Nanobody substitutions against an Alistipes PNKP phosphatase domain-containing protein

One arginine stands out at this site, a positive charge on a helix with acidic residues around it. It belongs to the target, a polynucleotide kinase PNKP phosphatase domain-containing protein from Alistipes, and the binder is a 125-residue nanobody. All structures and effects here come from computational prediction, and none is measured.

Target sequence, possibly a single domain: MKREEEKRIMVVDIDGTISEVGLRRRRLLEQFPVDWEAFYRDNFDDLPKRDVCSFVQFNARRMEVFFCTSRRESVRDKTQKWLLRNLGMQPRDYTLIMRENSDERPEHIQKLDQFFRETTEEERRRVLFVVEDDKTVARMWHQKGFTCFVVR

Starting nanobody: DVQLVESGGGLVNPGGSLRLSCAASGRRFRDLSFGWFRQAPGKEREFVVAILWNGKTIDAVSLEGRFTISRDNAKNTVYLQINSLRPEDTAVYYCASTYLASLDREGIEAQFDYWGQGTLVTVSS

A model of the two together, with the target as the first chain:
């Protein structure tokens, strides 16, 4: 079997990429001290970004989907429910890579490190593209040799 | 996609102990939640105990702590320790798994997607 016949992988960010977080994130950043724990915890009612969700759903027919998020493992259940509600995807339909509960590093460092820890070289070779909303995170994906599409 | 193989069943004396193993293959063992179920002859399959992906456990209310589940993520293996064995514990024991991060006690069996073939435990009378 040639490797080109295997399903390719789409890596998808959640917050800000497939979910609407703009106003909620802005309100968070205006607080002192900034409560990042609440941001990553209180996301169940975030509305979907319908265009990006449709893009993901369309590609999920032919590609493996990896959600790679800075949401903490403690909200894995809520995240799975959000993905079911808004994309119609069951946990068995994707891989979900999340921030370890104790990891306090900035998103652009933590997310890439976690992705590399939790994927094999074979899986990384199969990544066709990444979908992100944060330009700093996208730059890190590019530095690691991945194609990354930035959505707004 | 996930394959589960139970082992460790056999004939034991009343009052004894037994440890069952469930070897899991497939992707991302660390993301799986696991459960043990059992089915005695002529009875419906019943929930025994579960362990979530994060290590939290859920016990069947009626089993009085004689059944302990554990997991070893390095070995991709889940264990069931059965203590103080009784003749009524005679059953086929099944390992099951799911990527669900939480489980409801109501309808718990239907929440598991992958099942092993089972291993027979016989407690002599």
């Amino acid at each position: 079997m040639k490797r080109e016949e295997e399903k390719r992988i789409m890596v998808v960010d959640i917050d800000g990429t497939i979910s609407e977080v703009g106003l909620r994130r802005r309100r968070l950043l205006e607080q002192f001290p900034v409560d990042w724990e609440a941001f990553y915890r209180d996301n169940f009612d975030d509305l979907p970004k319908r265009d990006v969700c449709s893009f993901v759903q369309f590609n999920a027919r032919r590609m493996e989907v990896f959600f790679c998020t800075s949401r903490r493992e403690s909200v894995r259940d809520k995240t799975q429910k959000w993905l079911l509600r808004n994309l119609g995807m069951q946990p068995r339909d994707y891989t979900l890579i999340m921030r370890e509960n104790s990891d306090e590093r900035p998103e652009h460092i933590q997310k890439l490190d976690q992705f590399f820890r939790e994927t094999t070289e074979e899986e990384r070779r199969r990544v066709l593209f990444v979908v992100e909303d944060d330009k700093t995170v996208a730059r890190m994906w590019h530095q690691k040799g991945f194609t990354c599409f930035v959505v707004r | 996609d996930v394959q589960l193989v139970e082992s460790g069943g056999g004939l034991v004396n009343p009052g004894g102990s037994l440890r069952l193993s469930c070897a899991a293959s497939g992707r991302r063992f660390r993301d799986l939640s696991f459960g043990w179920f059992r089915q005695a002859p002529g009875k419906e399959r019943e929930f025994v105990v579960a362990i979530l992906w994060n290590g939290k456990t859920i016990d069947a209310v009626s089993l009085e702590g004689r059944f302990t589940i554990s997991r070893d993520n390095a070995k991709n293996t889940v264990y069931l320790q059965i203590n103080s064995l009784r003749p009524e514990d005679t059953a086929v024991y099944y390992c099951a798994s799911t990527y669900l991060a939480s489980l409801d006690r109501e309808g718990i069996e239907a929440q598991f997607d992958y099942w092993g073939q089972g291993t027979l435990v016989t407690v002599s009378s």

Numbering runs sequentially along each chain, not by an antibody scheme. The arginine in question is the target's Arg76, near Glu73, Asp77 and Glu118. The nanobody's CDR1 reaches toward Glu118 and Glu123, its CDR2 rests Trp53 against Glu73 and Arg76, and its CDR3 runs past Asp77 and Gln80 to Pro91 and Arg92. Substitutions are always in the binder, and each design is built on and compared with the best so far, called the reference.

1. Y99W enlarges a CDR3 tyrosine that lies against the target's Pro91 and Arg92 and hydrogen-bonds to Gln80 through its backbone. Predicted affinity decreases sharply. No reliable pose emerges, so there are no new contacts to explain why this loop, in its starting context, takes the change so badly.

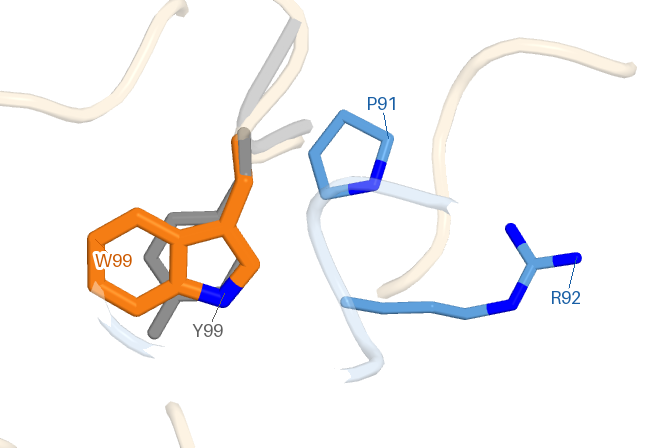
Y99W beside the target's Pro91 and Arg92, with the old side chain gray, the new one orange and target residues blue. The close-ups each come from a single predicted structure, whose polar contacts are dashed; the text follows the consensus of the predictions, so the two can differ.

2. Y114F removes the hydroxyl from a CDR3 tyrosine that only grazes the target's Arg92. The modelled interface deteriorates. Phe114 makes no consistent contact, and the binder's Arg27 loses its salt bridge to the target's Glu123. The hydroxyl may help position the loops, though the contacts do not show how.

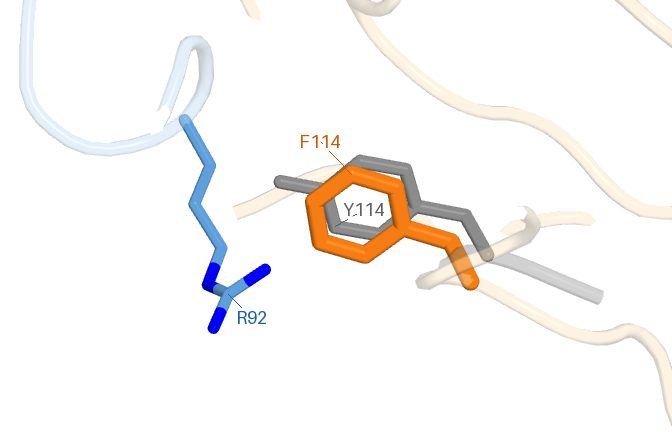
Y114F with the target's Arg92.

3. R27L puts leucine in place of a CDR1 arginine that rests on the target's Phe66, hydrogen-bonds to Thr95 and pairs with Glu123. Computed binding goes down steeply, and the complex has no dependable arrangement. Leucine offers neither charge nor a side-chain hydrogen bond, which probably suits this acidic edge poorly.

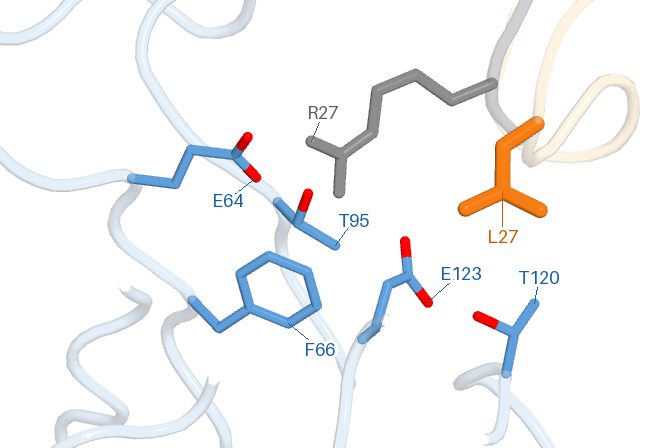
R27L among the target's Glu64, Phe66, Thr95, Thr120 and Glu123.

4. D113S neutralizes a CDR3 aspartate that forms a salt bridge with the target's Arg92. The result is a large decrease in predicted affinity. The nanobody cannot be placed with confidence, suggesting that the ion pair helps anchor this end of the loop.

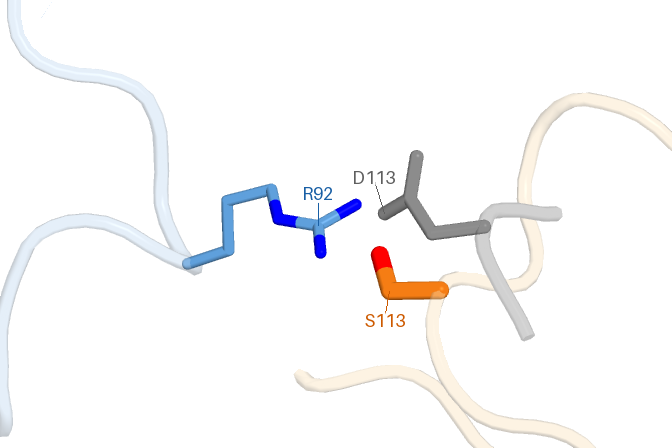
D113S with the target's Arg92.

5. L100N swaps a CDR3 leucine, which leans on the target's Pro91, for a polar amide. The modelled interface improves, and this becomes the reference. Asn100 only brushes the target's Gln80 and Pro91, so direct contacts do not explain the gain. Asparagine may suit the loop's shape or its exposure to water better.

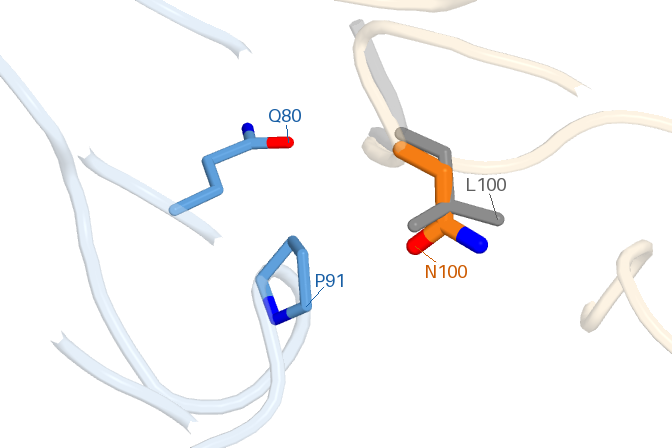
L100N near the target's Gln80 and Pro91.

6. A101N enlarges a CDR3 alanine that nestles against the target's Arg76 and Asp77, with a backbone hydrogen bond to Gln80. Computed binding goes down by a wide margin. The nanobody shifts, leaving Asn101 in faint contact with Arg76. The binder's Asp31 and Arg28 lose their salt bridges to Arg76 and Glu118, and Arg28 moves toward the target's Phe66 and Glu123. There is probably little room beyond a methyl group here.

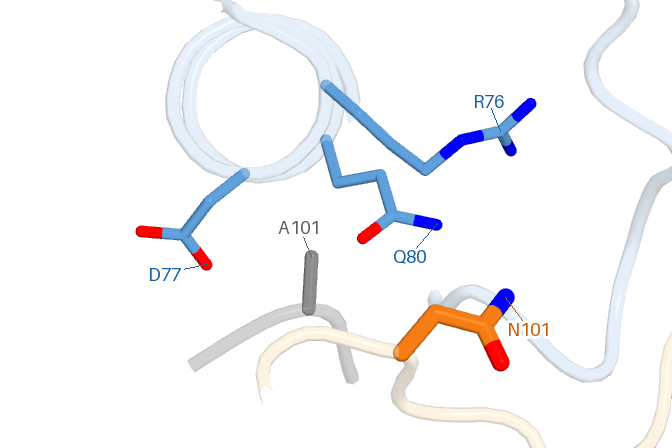
A101N against the target's Arg76, Asp77 and Gln80.

7. D31R reverses the charge of a CDR1 aspartate paired with the target's Arg76. Predicted affinity stays about level, and the reference is unchanged. Arg31 bridges to the target's Glu73 and Glu118 but also lies against the like-charged Arg76, while the binder's Arg28 switches from Glu118 to Glu123. Attraction and repulsion plausibly cancel in this patch of mixed charge.

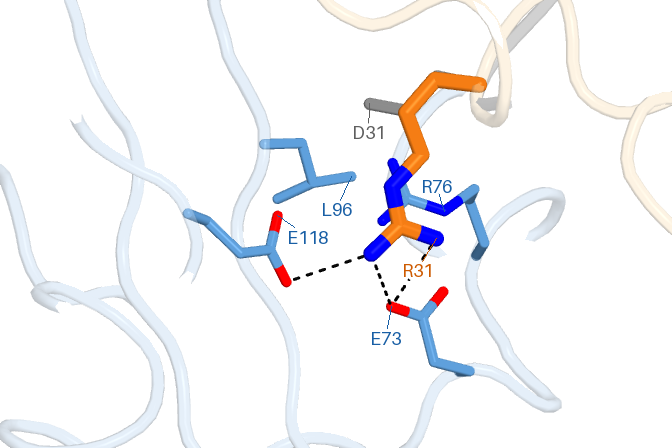
D31R among the target's Glu73, Arg76, Leu96 and Glu118.

8. Y99F and S102E come together in CDR3. Tyr99 sits on the target's Pro91 and Arg92, with its backbone bonded to Gln80, and Ser102 touches and hydrogen-bonds to Asp77. The modelled interface deteriorates badly, leaving no trustworthy pose. A glutamate beside the target's aspartate could be repelled, but its effect cannot be separated from the loss of the tyrosine hydroxyl.

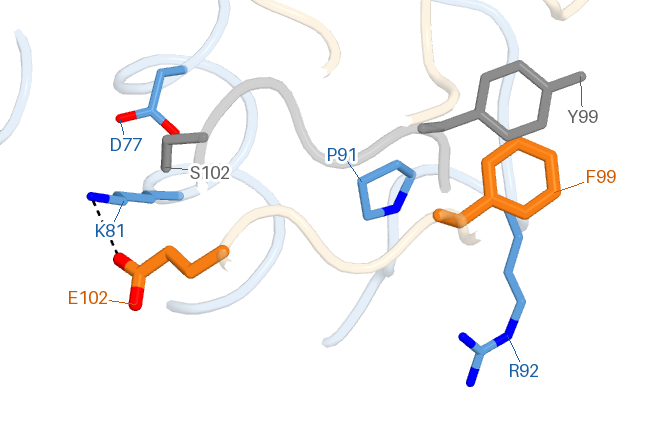
Y99F and S102E with the target's Asp77, Lys81, Pro91 and Arg92.

9. Y99N replaces the ring over the target's Pro91 and Arg92 with a small amide. Computed binding goes far down. Without a settled pose the reason is an inference, but asparagine lacks the broad, flat face that fits against a proline ring and an arginine side chain.

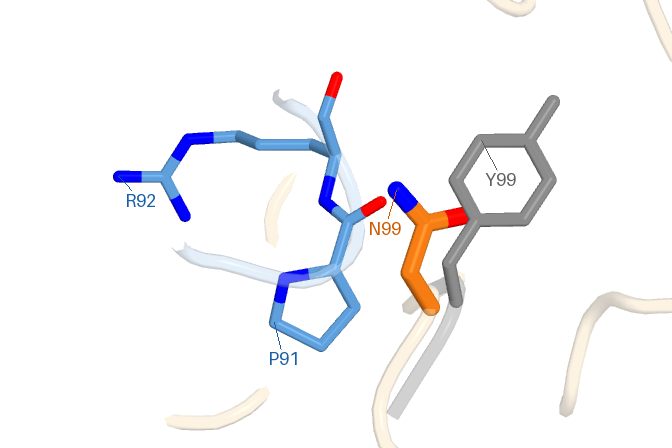
Y99N laid onto the earlier design's pose, with the target's Pro91 and Arg92.

10. D31Y exchanges the CDR1 aspartate that pairs with the target's Arg76 for a neutral aromatic. Predicted affinity increases, and the new reference carries L100N and D31Y. Tyr31 hydrogen-bonds to the target's Glu73 and Glu118 and lies against both, as well as Arg76. The binder's Arg28 again moves from Glu118 to Glu123, but it does that with D31R too, for no net gain. The likelier advantage is that tyrosine engages both kinds of charge without repelling either.

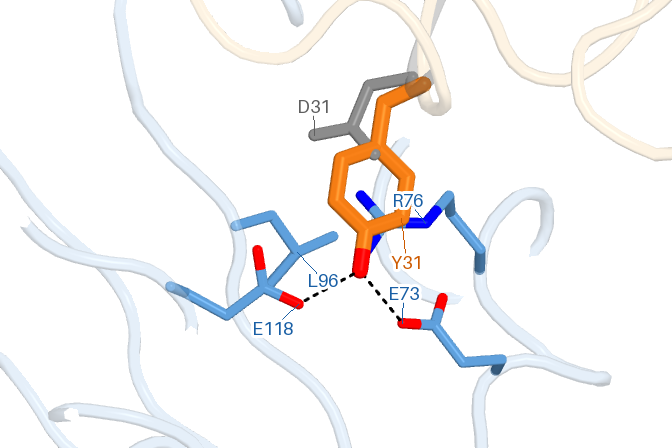
D31Y among the target's Glu73, Arg76, Leu96 and Glu118.

11. A101H brings a ring to the CDR3 position where alanine meets the target's Arg76, Asp77 and Gln80. A severe deterioration of the modelled interface follows. The placement is too uncertain to read contacts from, but as with asparagine, crowding against the helix is a reasonable explanation.

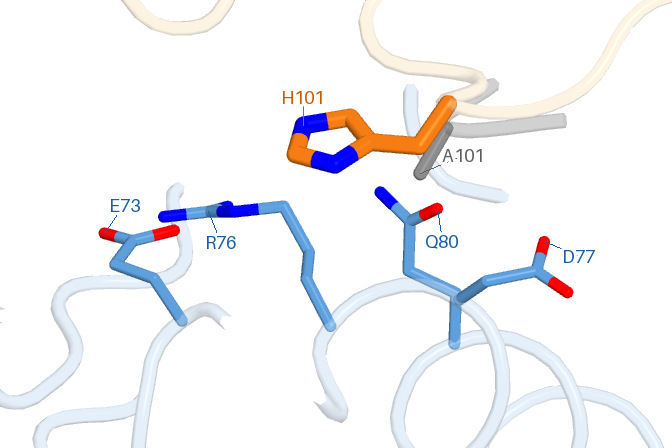
A101H with the target's Glu73, Arg76, Asp77 and Gln80.

12. D113L substitutes a hydrophobic side chain for the CDR3 aspartate, which now both touches the target's Arg92 and forms a salt bridge with it. Computed binding goes down. Leu113 keeps the touch but not the ion pair, and at the target's Glu73 the binder loses Tyr31's hydrogen bond while gaining a salt bridge from Arg30. Taken with D113S, this suggests that shape alone cannot replace the negative charge.

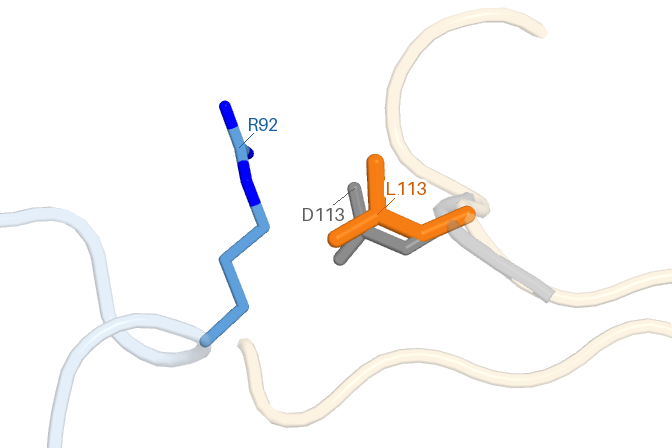
D113L with the target's Arg92.

13. R28N shortens a CDR1 arginine that lies on the target's Thr95, hydrogen-bonds to the Glu118 backbone and pairs with Glu123. Predicted affinity decreases greatly. Asn28 hardly reaches Thr95 and Glu118, so arginine's length and charge are probably what let one residue make all three contacts.

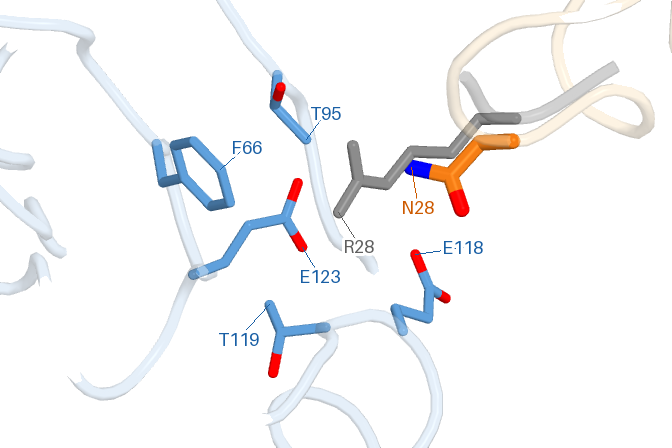
R28N with the target's Phe66, Thr95, Glu118, Thr119 and Glu123.

14. R27Y and A101R change CDR1 and CDR3 at once. In the reference, Arg27 pairs with the target's Glu64 and Glu123 and sits near the like-charged Arg126, while Ala101 lies against Arg76 and Asp77 and bonds to Gln80. The modelled interface deteriorates drastically, with no credible pose. Either the lost charge at 27 or the added bulk at 101 could be responsible, and both echo earlier designs.

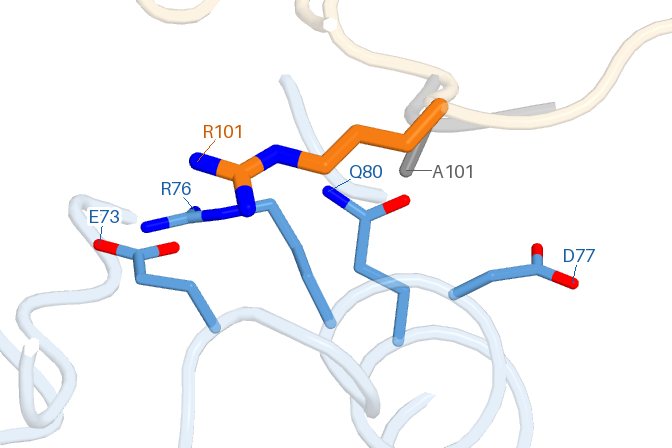
A101R laid onto the earlier design's pose, with the target's Glu73, Arg76, Asp77 and Gln80.

15. R27K and Y99W are combined. Arg27 bridges to the target's Glu64 and Glu123 near Arg126, and Tyr99 now rests on Pro91 with its backbone bonded to Gln80. Computed binding goes up, and both substitutions join the reference. Lys27 keeps the Glu123 salt bridge, lies against the target's Thr120 and is no longer close to Arg126. Trp99 keeps the Gln80 bond and covers both Pro91 and Arg92, while the binder's Arg30 gains a salt bridge to Glu73. Neither substitution can take the credit alone. Y99W does very poorly in the starting nanobody, so its effect apparently depends on R27K, L100N, D31Y or some combination.

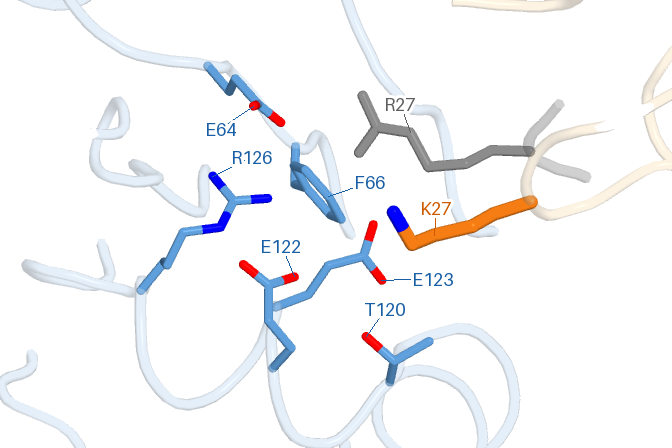
R27K with the target's Glu64, Phe66, Thr120, Glu122, Glu123 and Arg126.

16. S102N lengthens the CDR3 serine that touches and hydrogen-bonds to the target's Asp77. Predicted affinity is essentially unchanged, so the reference keeps serine. Asn102 makes the same contacts, suggesting that either small, neutral donor can do the job.

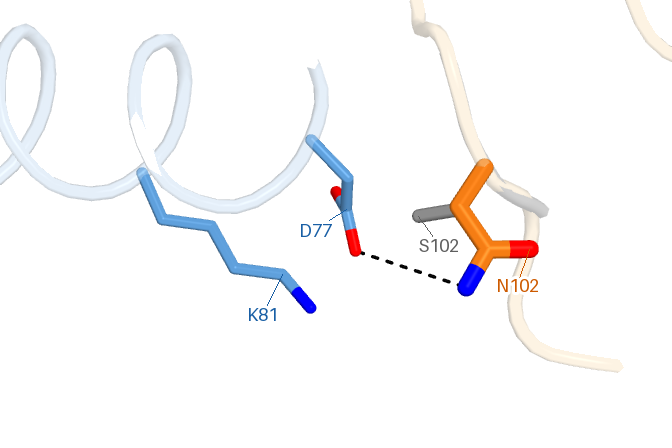
S102N near the target's Asp77 and Lys81.

The best design overall is design 15, carrying R27K, D31Y, Y99W and L100N. Its modelled interface is confidently placed and greatly improved over the start.

Final nanobody: DVQLVESGGGLVNPGGSLRLSCAASGKRFRYLSFGWFRQAPGKEREFVVAILWNGKTIDAVSLEGRFTISRDNAKNTVYLQINSLRPEDTAVYYCASTWNASLDREGIEAQFDYWGQGTLVTVSS

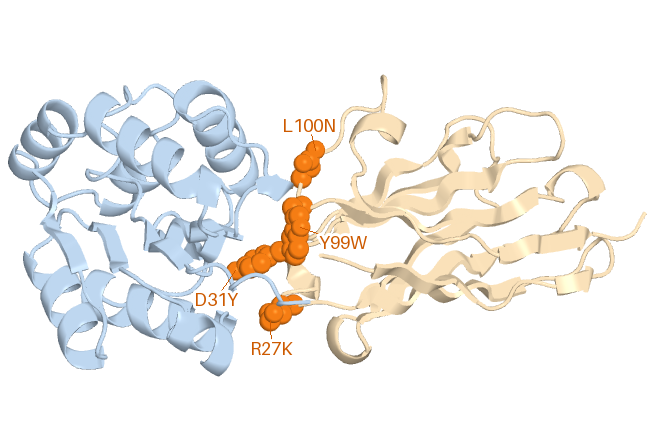
The final complex, with the target pale blue, the binder pale orange and the side chains that differ from the start as orange spheres.

In CDR1, the predictions favor long, positive side chains facing the target's acidic residues: lysine or arginine at 27 and arginine at 28, both reaching Glu123. At 31, where the target's Glu73, Arg76 and Glu118 meet, they prefer tyrosine to aspartate or arginine. The binder's Arg30 and Trp53 also contact that patch, but neither is varied here.

In CDR3, they favor a large aromatic at 99 over the target's Pro91 and Arg92, with tryptophan succeeding only alongside the other substitutions. They also favor asparagine over leucine at 100, alanine at 101 against the helix, a small neutral donor at 102 for the target's Asp77, aspartate at 113 for its Arg92, and tyrosine at 114. The changes they disfavor are removing the charge at 27, 28 or 113, enlarging 101, and shrinking 99 to a small polar residue.